# Refining a minibinder against the IS66 accessory protein TnpB

The starting design is a 65-residue minibinder that lays a strand and a helix against TnpB, an accessory protein of bacterial IS66 family insertion sequence elements.

Target sequence: MFNFSSSLRIYLCVDPTDMRKAFNGLYAIAKHQLDLNPMDGSLFLFANRRRDRVKLLYWDGTGFWVLAMRLEKGTFWWPGRTEANHTKWS

Starting binder: MRIKEPRYEDGKLVFTAELRDRNGRVHKFYVEAERDDFNEGDLEKARRIAELFQELVERLIREEQ

The two are predicted to dock like this:
């Protein structure tokens, strides 16, 4: 049975992301820009400048998932830039 | 919040979802899930990941301003 760990790490990329990016592009952001490990079971969230589109990158142990979500109306909250280029949830 | 029955289109699983915010307003959004090497066994994984994704988005919509 597929289940998420109770110690799941979730990272939000603070800087806007081009929503045309998919597997390799999002991997490169997580690995090289955020200096994190895209294959350690963490979830990585990326949003466009308008904050009405989000993508999720997740390694499930055998392959990568990319999920894309678009709000029909409005925008969502996203963390502001402080010193880090990512925010950990949890 | 409810995930509608997923549809398989062009190698992707597509979901429509609704989220009610704290003011009772309903937000509709579209979710596409894809995997590099998708197979039949991934349908349930896609549903579970999409449910988690919706939970996270719910926090983003409800997140304290």
């Amino acid at each position: 049975m597929f289940n998420f760990s109770s110690s799941l790490r979730i990272y939000l990329c603070v800087d806007p992301t081009d929503m045309r990016k998919a597997f390799n592009g999002l991997y490169a952001i997580a690995k090289h820009q955020l200096d994190l490990n895209p294959m350690d079971g963490s979830l990585f969230l990326f949003a466009n400048r308008r904050r009405d589109r989000v993508k999720l990158l997740y390694w499930d142990g055998t392959g990568f998932w990319v999920l894309a979500m678009r709000l029909e109306k409005g925008t969502f909250w996203w963390p502001g830039r402080t010193e880090a280029n990512h925010t950990k949830w949890s | 919040m409810r995930i509608k029955e997923p549809r398989y289109e062009d190698g992707k699983l597509v979901f429509t979802a609704e989220l009610r915010d704290r003011n009772g307003r309903v937000h509709k959004f579209y979710v596409e899930a894809e995997r590099d090497d998708f197979n039949e066994g991934d349908l349930e994984k896609a549903r579970r990941i999409a449910e988690l994704f919706q939970e996270l988005v719910e926090r983003l919509i409800r997140e304290e301003q």

All structures and binding changes described here are computed, not measured.

The binder's third strand pairs with the target through backbone hydrogen bonds, running from target V66 to E72. Its helix covers a hydrophobic surface, with binder I49 near target W65, binder F53 among the target's strands, and binder L60 near target W89. Each trial makes one mutation in the current lead, the best design so far, which is initially the starting binder.

## Trial 1: V to Y at position 57

Carrying V to Y at position 57, the binder is predicted to bind like the current lead. This helix position gives up packing against target M69 and reaches target L71 and F76 instead. Other contacts come and go, so gains and losses may cancel. V57 stays.

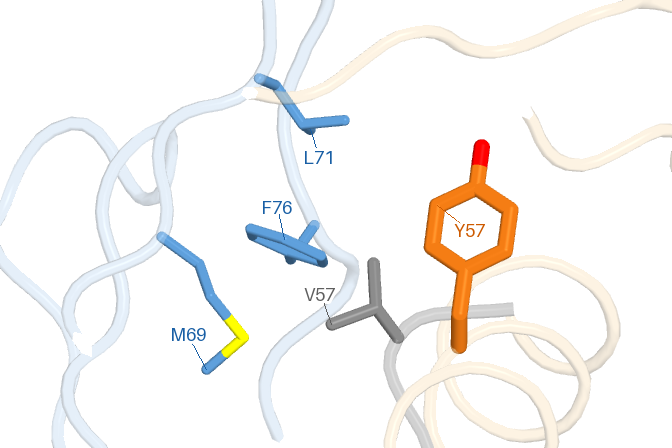
V to Y at position 57 beside target M69, L71 and F76, with the old side chain gray, the new one orange and target residues blue. Here and below, any dashes link polar atoms that lie close in one sampled model; the text follows the consensus of the predictions, so the two can differ.

## Trial 2: I to L at position 49

The variant with I to L at position 49 and the current lead are expected to bind about the same. Leucine keeps the helix in contact with target Y58, W65 and L67 but loses target F2 and F4. The retained packing seems sufficient, and the lead is unchanged.

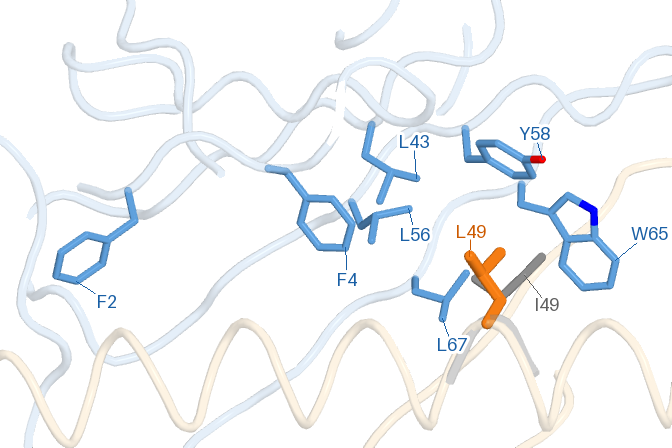
I to L at position 49 among target F2, F4, Y58, W65 and L67.

## Trial 3: D to G at position 42

Relative to the current lead, D to G at position 42 is predicted to be neutral for binding. Aspartate in the helix rests against target W65, which glycine only grazes, and binder F38 loses that ring too. These particular contacts appear dispensable, but with nothing gained, D42 remains.

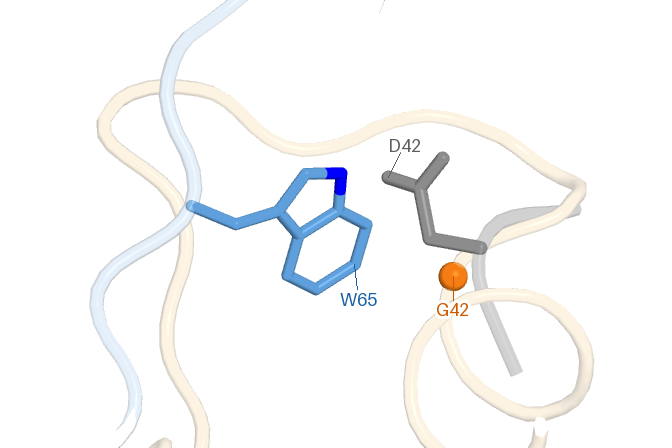
D to G at position 42 beside target W65.

## Trial 4: A to R at position 33

Against the current lead, A to R at position 33 ties on predicted binding. Alanine in the strand touches target L67. Arginine instead forms a salt bridge with target D60, hydrogen bonds to target T62 and meets target G63 and W65. The binder also shifts, and its K28 separates from target E72. The new arrangement seems merely to replace the old one and is not adopted.

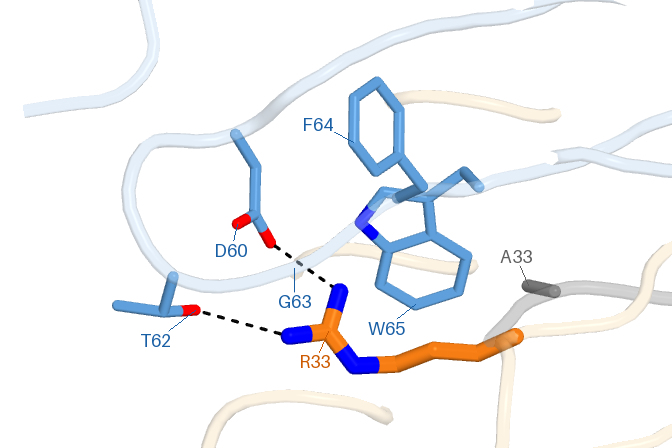
A to R at position 33 near target D60, T62 and W65, with the old binder laid onto the new pose.

## Trial 5: R to E at position 48

Carrying R to E at position 48, the modelled complex appears as stable as that of the current lead. Arginine only brushes target F2 and F4, and glutamate only brushes F2. This helix position is probably too peripheral for a charge reversal to matter. R48 stays.

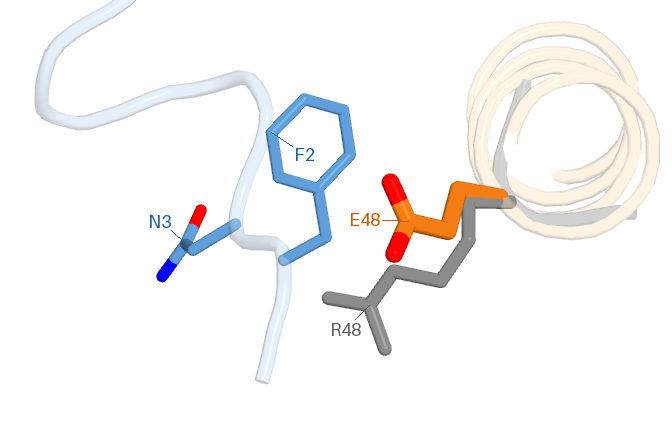
R to E at position 48 near target F2 and N3.

## Trial 6: R to Q at position 48

With R to Q at position 48, the binder is computed to bind as strongly as the current lead. Glutamine settles against target F2, while binder Y30 stops packing against target R70. Positive, negative and neutral side chains have now fared alike here, and arginine is retained.

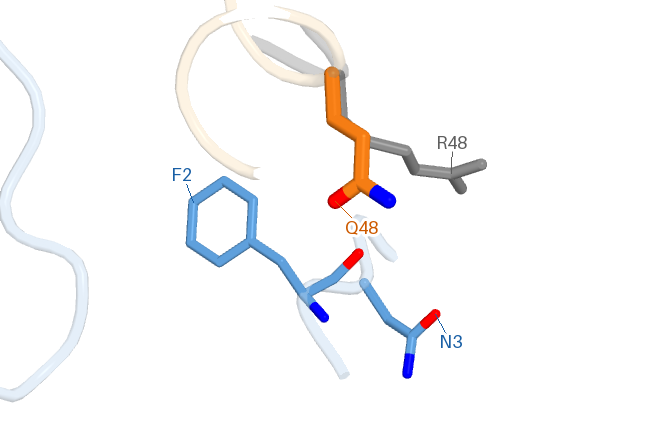
R to Q at position 48 near target F2 and N3.

## Trial 7: R to F at position 35

Carrying R to F at position 35, the binder is expected to bind like the current lead. Phenylalanine keeps this strand position against target G63 and W65 but gives up the salt bridge to target D60 and the hydrogen bond to target T62. Those polar links may add little, or new packing by binder V31 and I61 may compensate. The mutation is set aside.

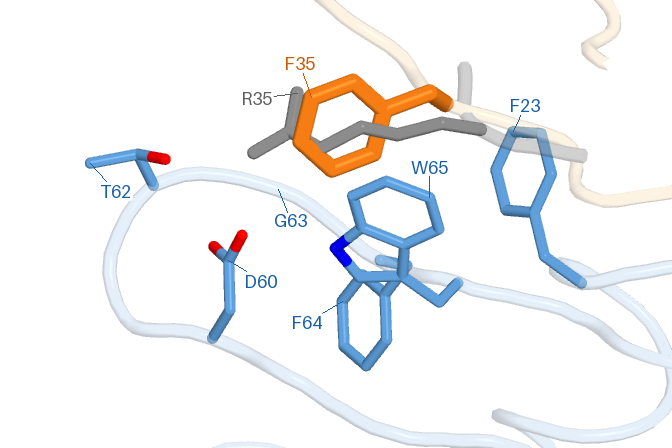
R to F at position 35 near target D60, T62, G63 and W65.

## Trial 8: R to M at position 35

The variant with R to M at position 35 matches the current lead in predicted binding. Of arginine's partners, methionine keeps only target W65, while binder V31, A33 and I61 gain packing and binder K28 and F29 lose some. All three side chains at position 35 touch W65, which may matter more than charge. R35 remains.

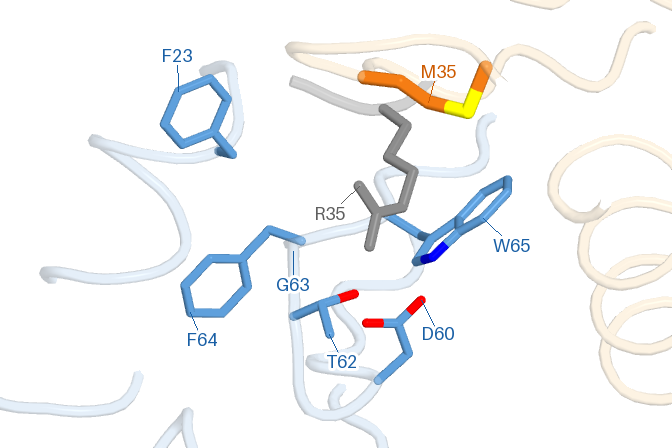
R to M at position 35 near target D60, T62 and W65.

## Trial 9: Y to E at position 30

Relative to the current lead, Y to E at position 30 is predicted to benefit binding. Tyrosine in the strand lies against target R70 and shares a backbone hydrogen bond with it, whereas glutamate only skims target A68 and M69. Binder V31 gains target L67, but binder K28 loses its hydrogen bond to target E72 and binder I49 loses target F2.

These contacts do not readily explain the gain. A negative charge near target R70 could help, although no salt bridge appears. E30 is carried forward.

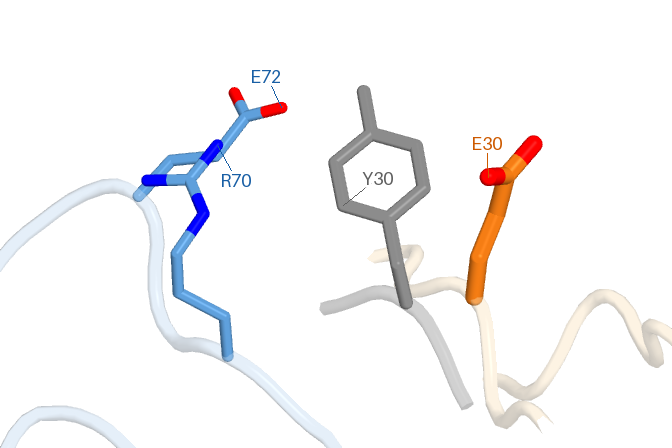
Y to E at position 30 near target R70 and E72.

## Trial 10: I to L at position 61

Against the current lead, I to L at position 61 wins on predicted binding. In the lead, this isoleucine near the helix end touches target L71 and F76. Leucine keeps both, while binder F29 loses L71. Leucine branches farther from the backbone and generally suits helices better, so fit or helix stability may account for the gain. L61 joins E30 in the lead.

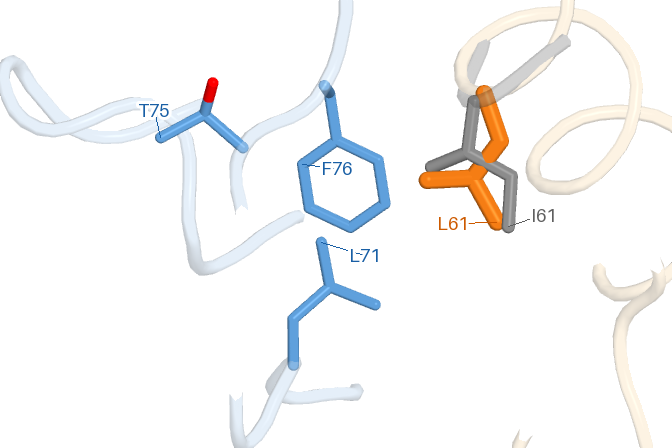
I to L at position 61 beside target L71, T75 and F76.

## Trial 11: L to I at position 56

Carrying L to I at position 56, the modelled complex appears as stable as that of the current lead. This helix residue still meets target I10 and W89, but both it and binder F53 lose target L45. The patch seems to tolerate either shape, and the binder keeps leucine.

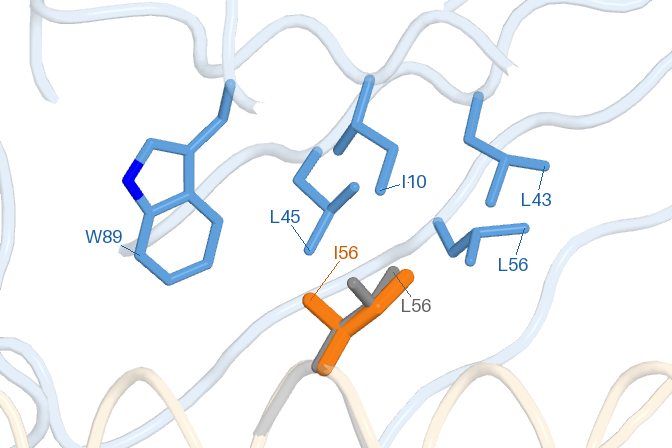
L to I at binder position 56 among target I10, L45 and W89.

## Trial 12: I to L at position 49

Evaluated alongside E30 and L61, I to L at position 49 gives a binder expected to bind as strongly as the current lead. Both isomers touch target F4, Y58, W65 and L67, consistent with an even exchange. I49 stays.

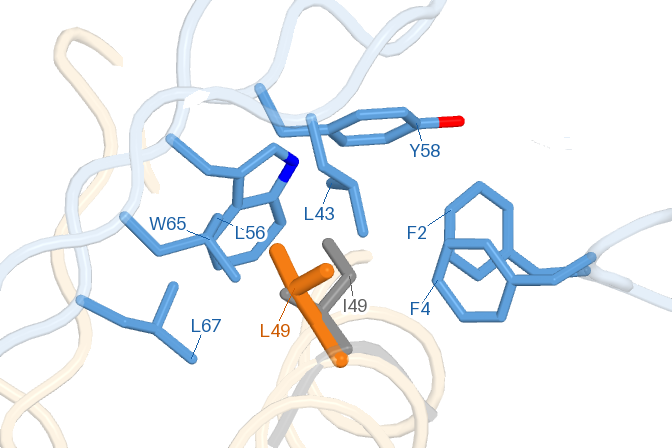
I to L at position 49 among target F4, Y58, W65 and L67.

## Trial 13: F to Y at position 53

Carrying F to Y at position 53, the binder is predicted to bind like the current lead. Tyrosine in the middle of the helix keeps target L56, L67, A68 and M69, loses target L45 and K55, and hydrogen bonds to the backbone of target V54 and M69. The new bonds may only repay the cost of taking a hydroxyl out of water. F53 is retained.

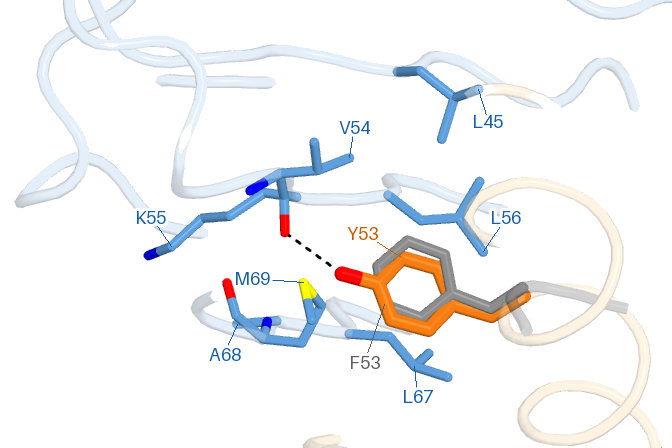
F to Y at position 53 among target V54, L56, L67, A68 and M69.

## Trial 14: E to Y at position 34

The variant with E to Y at position 34 and the current lead are computed to bind about equally. The strand keeps its backbone hydrogen bond to target V66, while both this position and binder D36 lose target F23. Backbone pairing probably matters more here than the side chain. E34 stays.

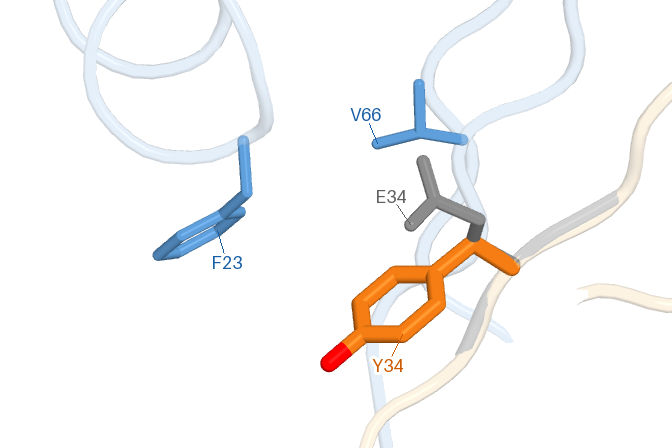
E to Y at position 34 near target F23 and V66.

## Trial 15: F to L at position 29

Relative to the current lead, F to L at position 29 is expected to improve binding. Both side chains reach from the strand to target M69, so the contacts leave the gain unexplained. The smaller, more flexible leucine may simply fit more comfortably. The lead now carries L29, E30 and L61.

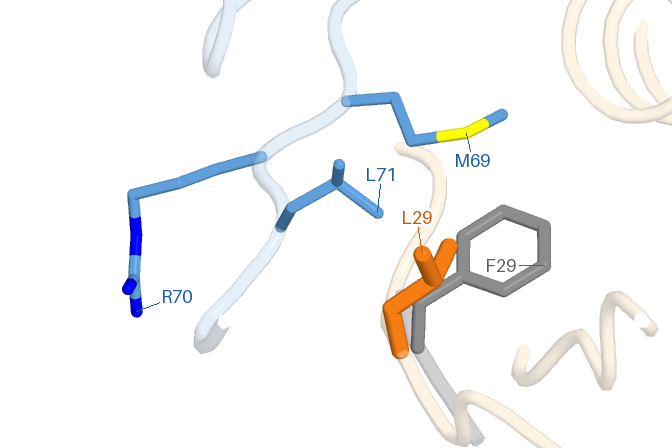
F to L at position 29 beside target M69, R70 and L71.

## Trial 16: E to L at position 63

Against the current lead, E to L at position 63 ties on modelled binding. Either residue rests against target W77 from the loop after the helix. Glutamate's carbon stem may already supply what packing this site offers, and E63 remains.

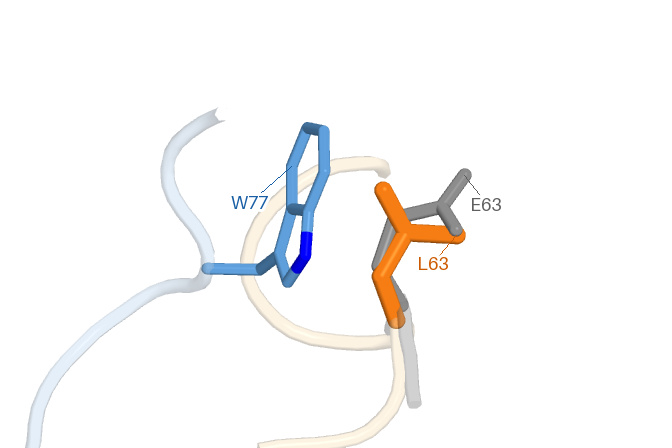
E to L at position 63 beside target W77.

## Trial 17: E to R at position 44

Carrying E to R at position 44, the modelled complex appears less stable than that of the current lead. Neither residue makes lasting contact with the target, and a new contact between binder I49 and target L56 does not explain the loss. Arginine may disturb the helix by adding positive charge near binder K45 and R48. E44 is kept.

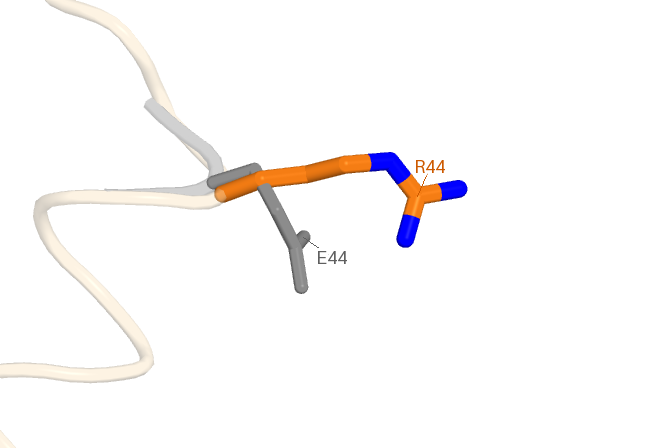
E to R at position 44, with no target residue close enough to be drawn.

## Trial 18: I to L at position 49

Evaluated with L29 also in place, I to L at position 49 gives a binder predicted to bind as strongly as the current lead. Packing against target F4, Y58, W65 and L67 is preserved, again suggesting that this patch accepts either isomer. I49 stays.

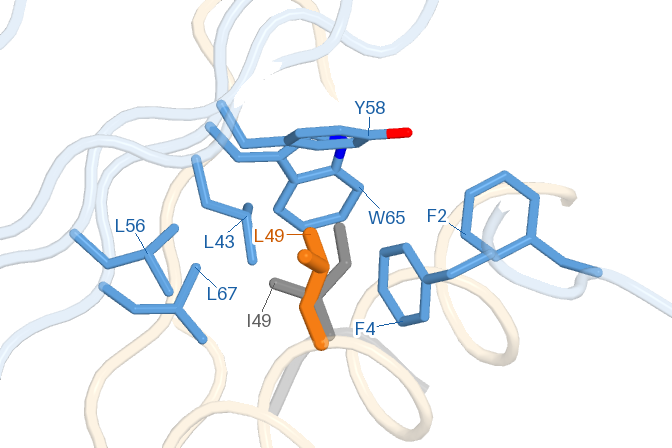
I to L at position 49 among target F4, Y58, W65 and L67.

## The resulting design

The best design combines F to L at position 29, Y to E at position 30 and I to L at position 61. It is predicted to bind far better than the starting design, and its interface is modelled with confidence.

Final binder: MRIKEPRYEDGKLVFTAELRDRNGRVHKLEVEAERDDFNEGDLEKARRIAELFQELVERLLREEQ

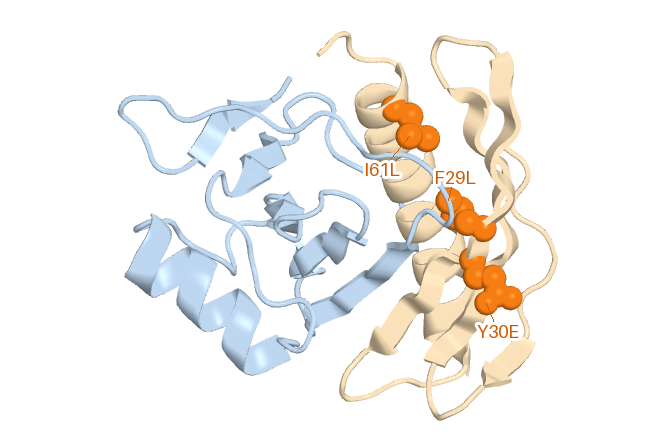
The final complex, with the target pale blue, the binder pale orange and side chains that differ from the start as orange spheres.

## What this target wants from a binder

The predictions favor a strand paired with the target's backbone beside a helix with a broad hydrophobic face. Binder E32 and E34 pair with target A68 and V66. Binder I49, L52, F53, L56, V57 and L60 cover the surface from target F4 and W65 to W89, while binder R35, F38, D42, K45 and A46 surround W65. Several of these positions go untested, so their importance is inferred from structure alone.

The preferred residues are leucine at position 29 against target M69, leucine at 61 against target L71 and F76, and glutamate over tyrosine at 30. None of these adds a firm new partner at its own position. Positions 49 and 56 accept leucine or isoleucine, 53 accepts phenylalanine or tyrosine, and 35 accepts varied large side chains that reach target W65.

The predictions argue against arginine in place of glutamate at position 44, even though it has no steady contact with the target. They also give no reason to add polar bonds at 33 or 53, aromatic bulk at 34 or 57, or a more hydrophobic side chain at 63.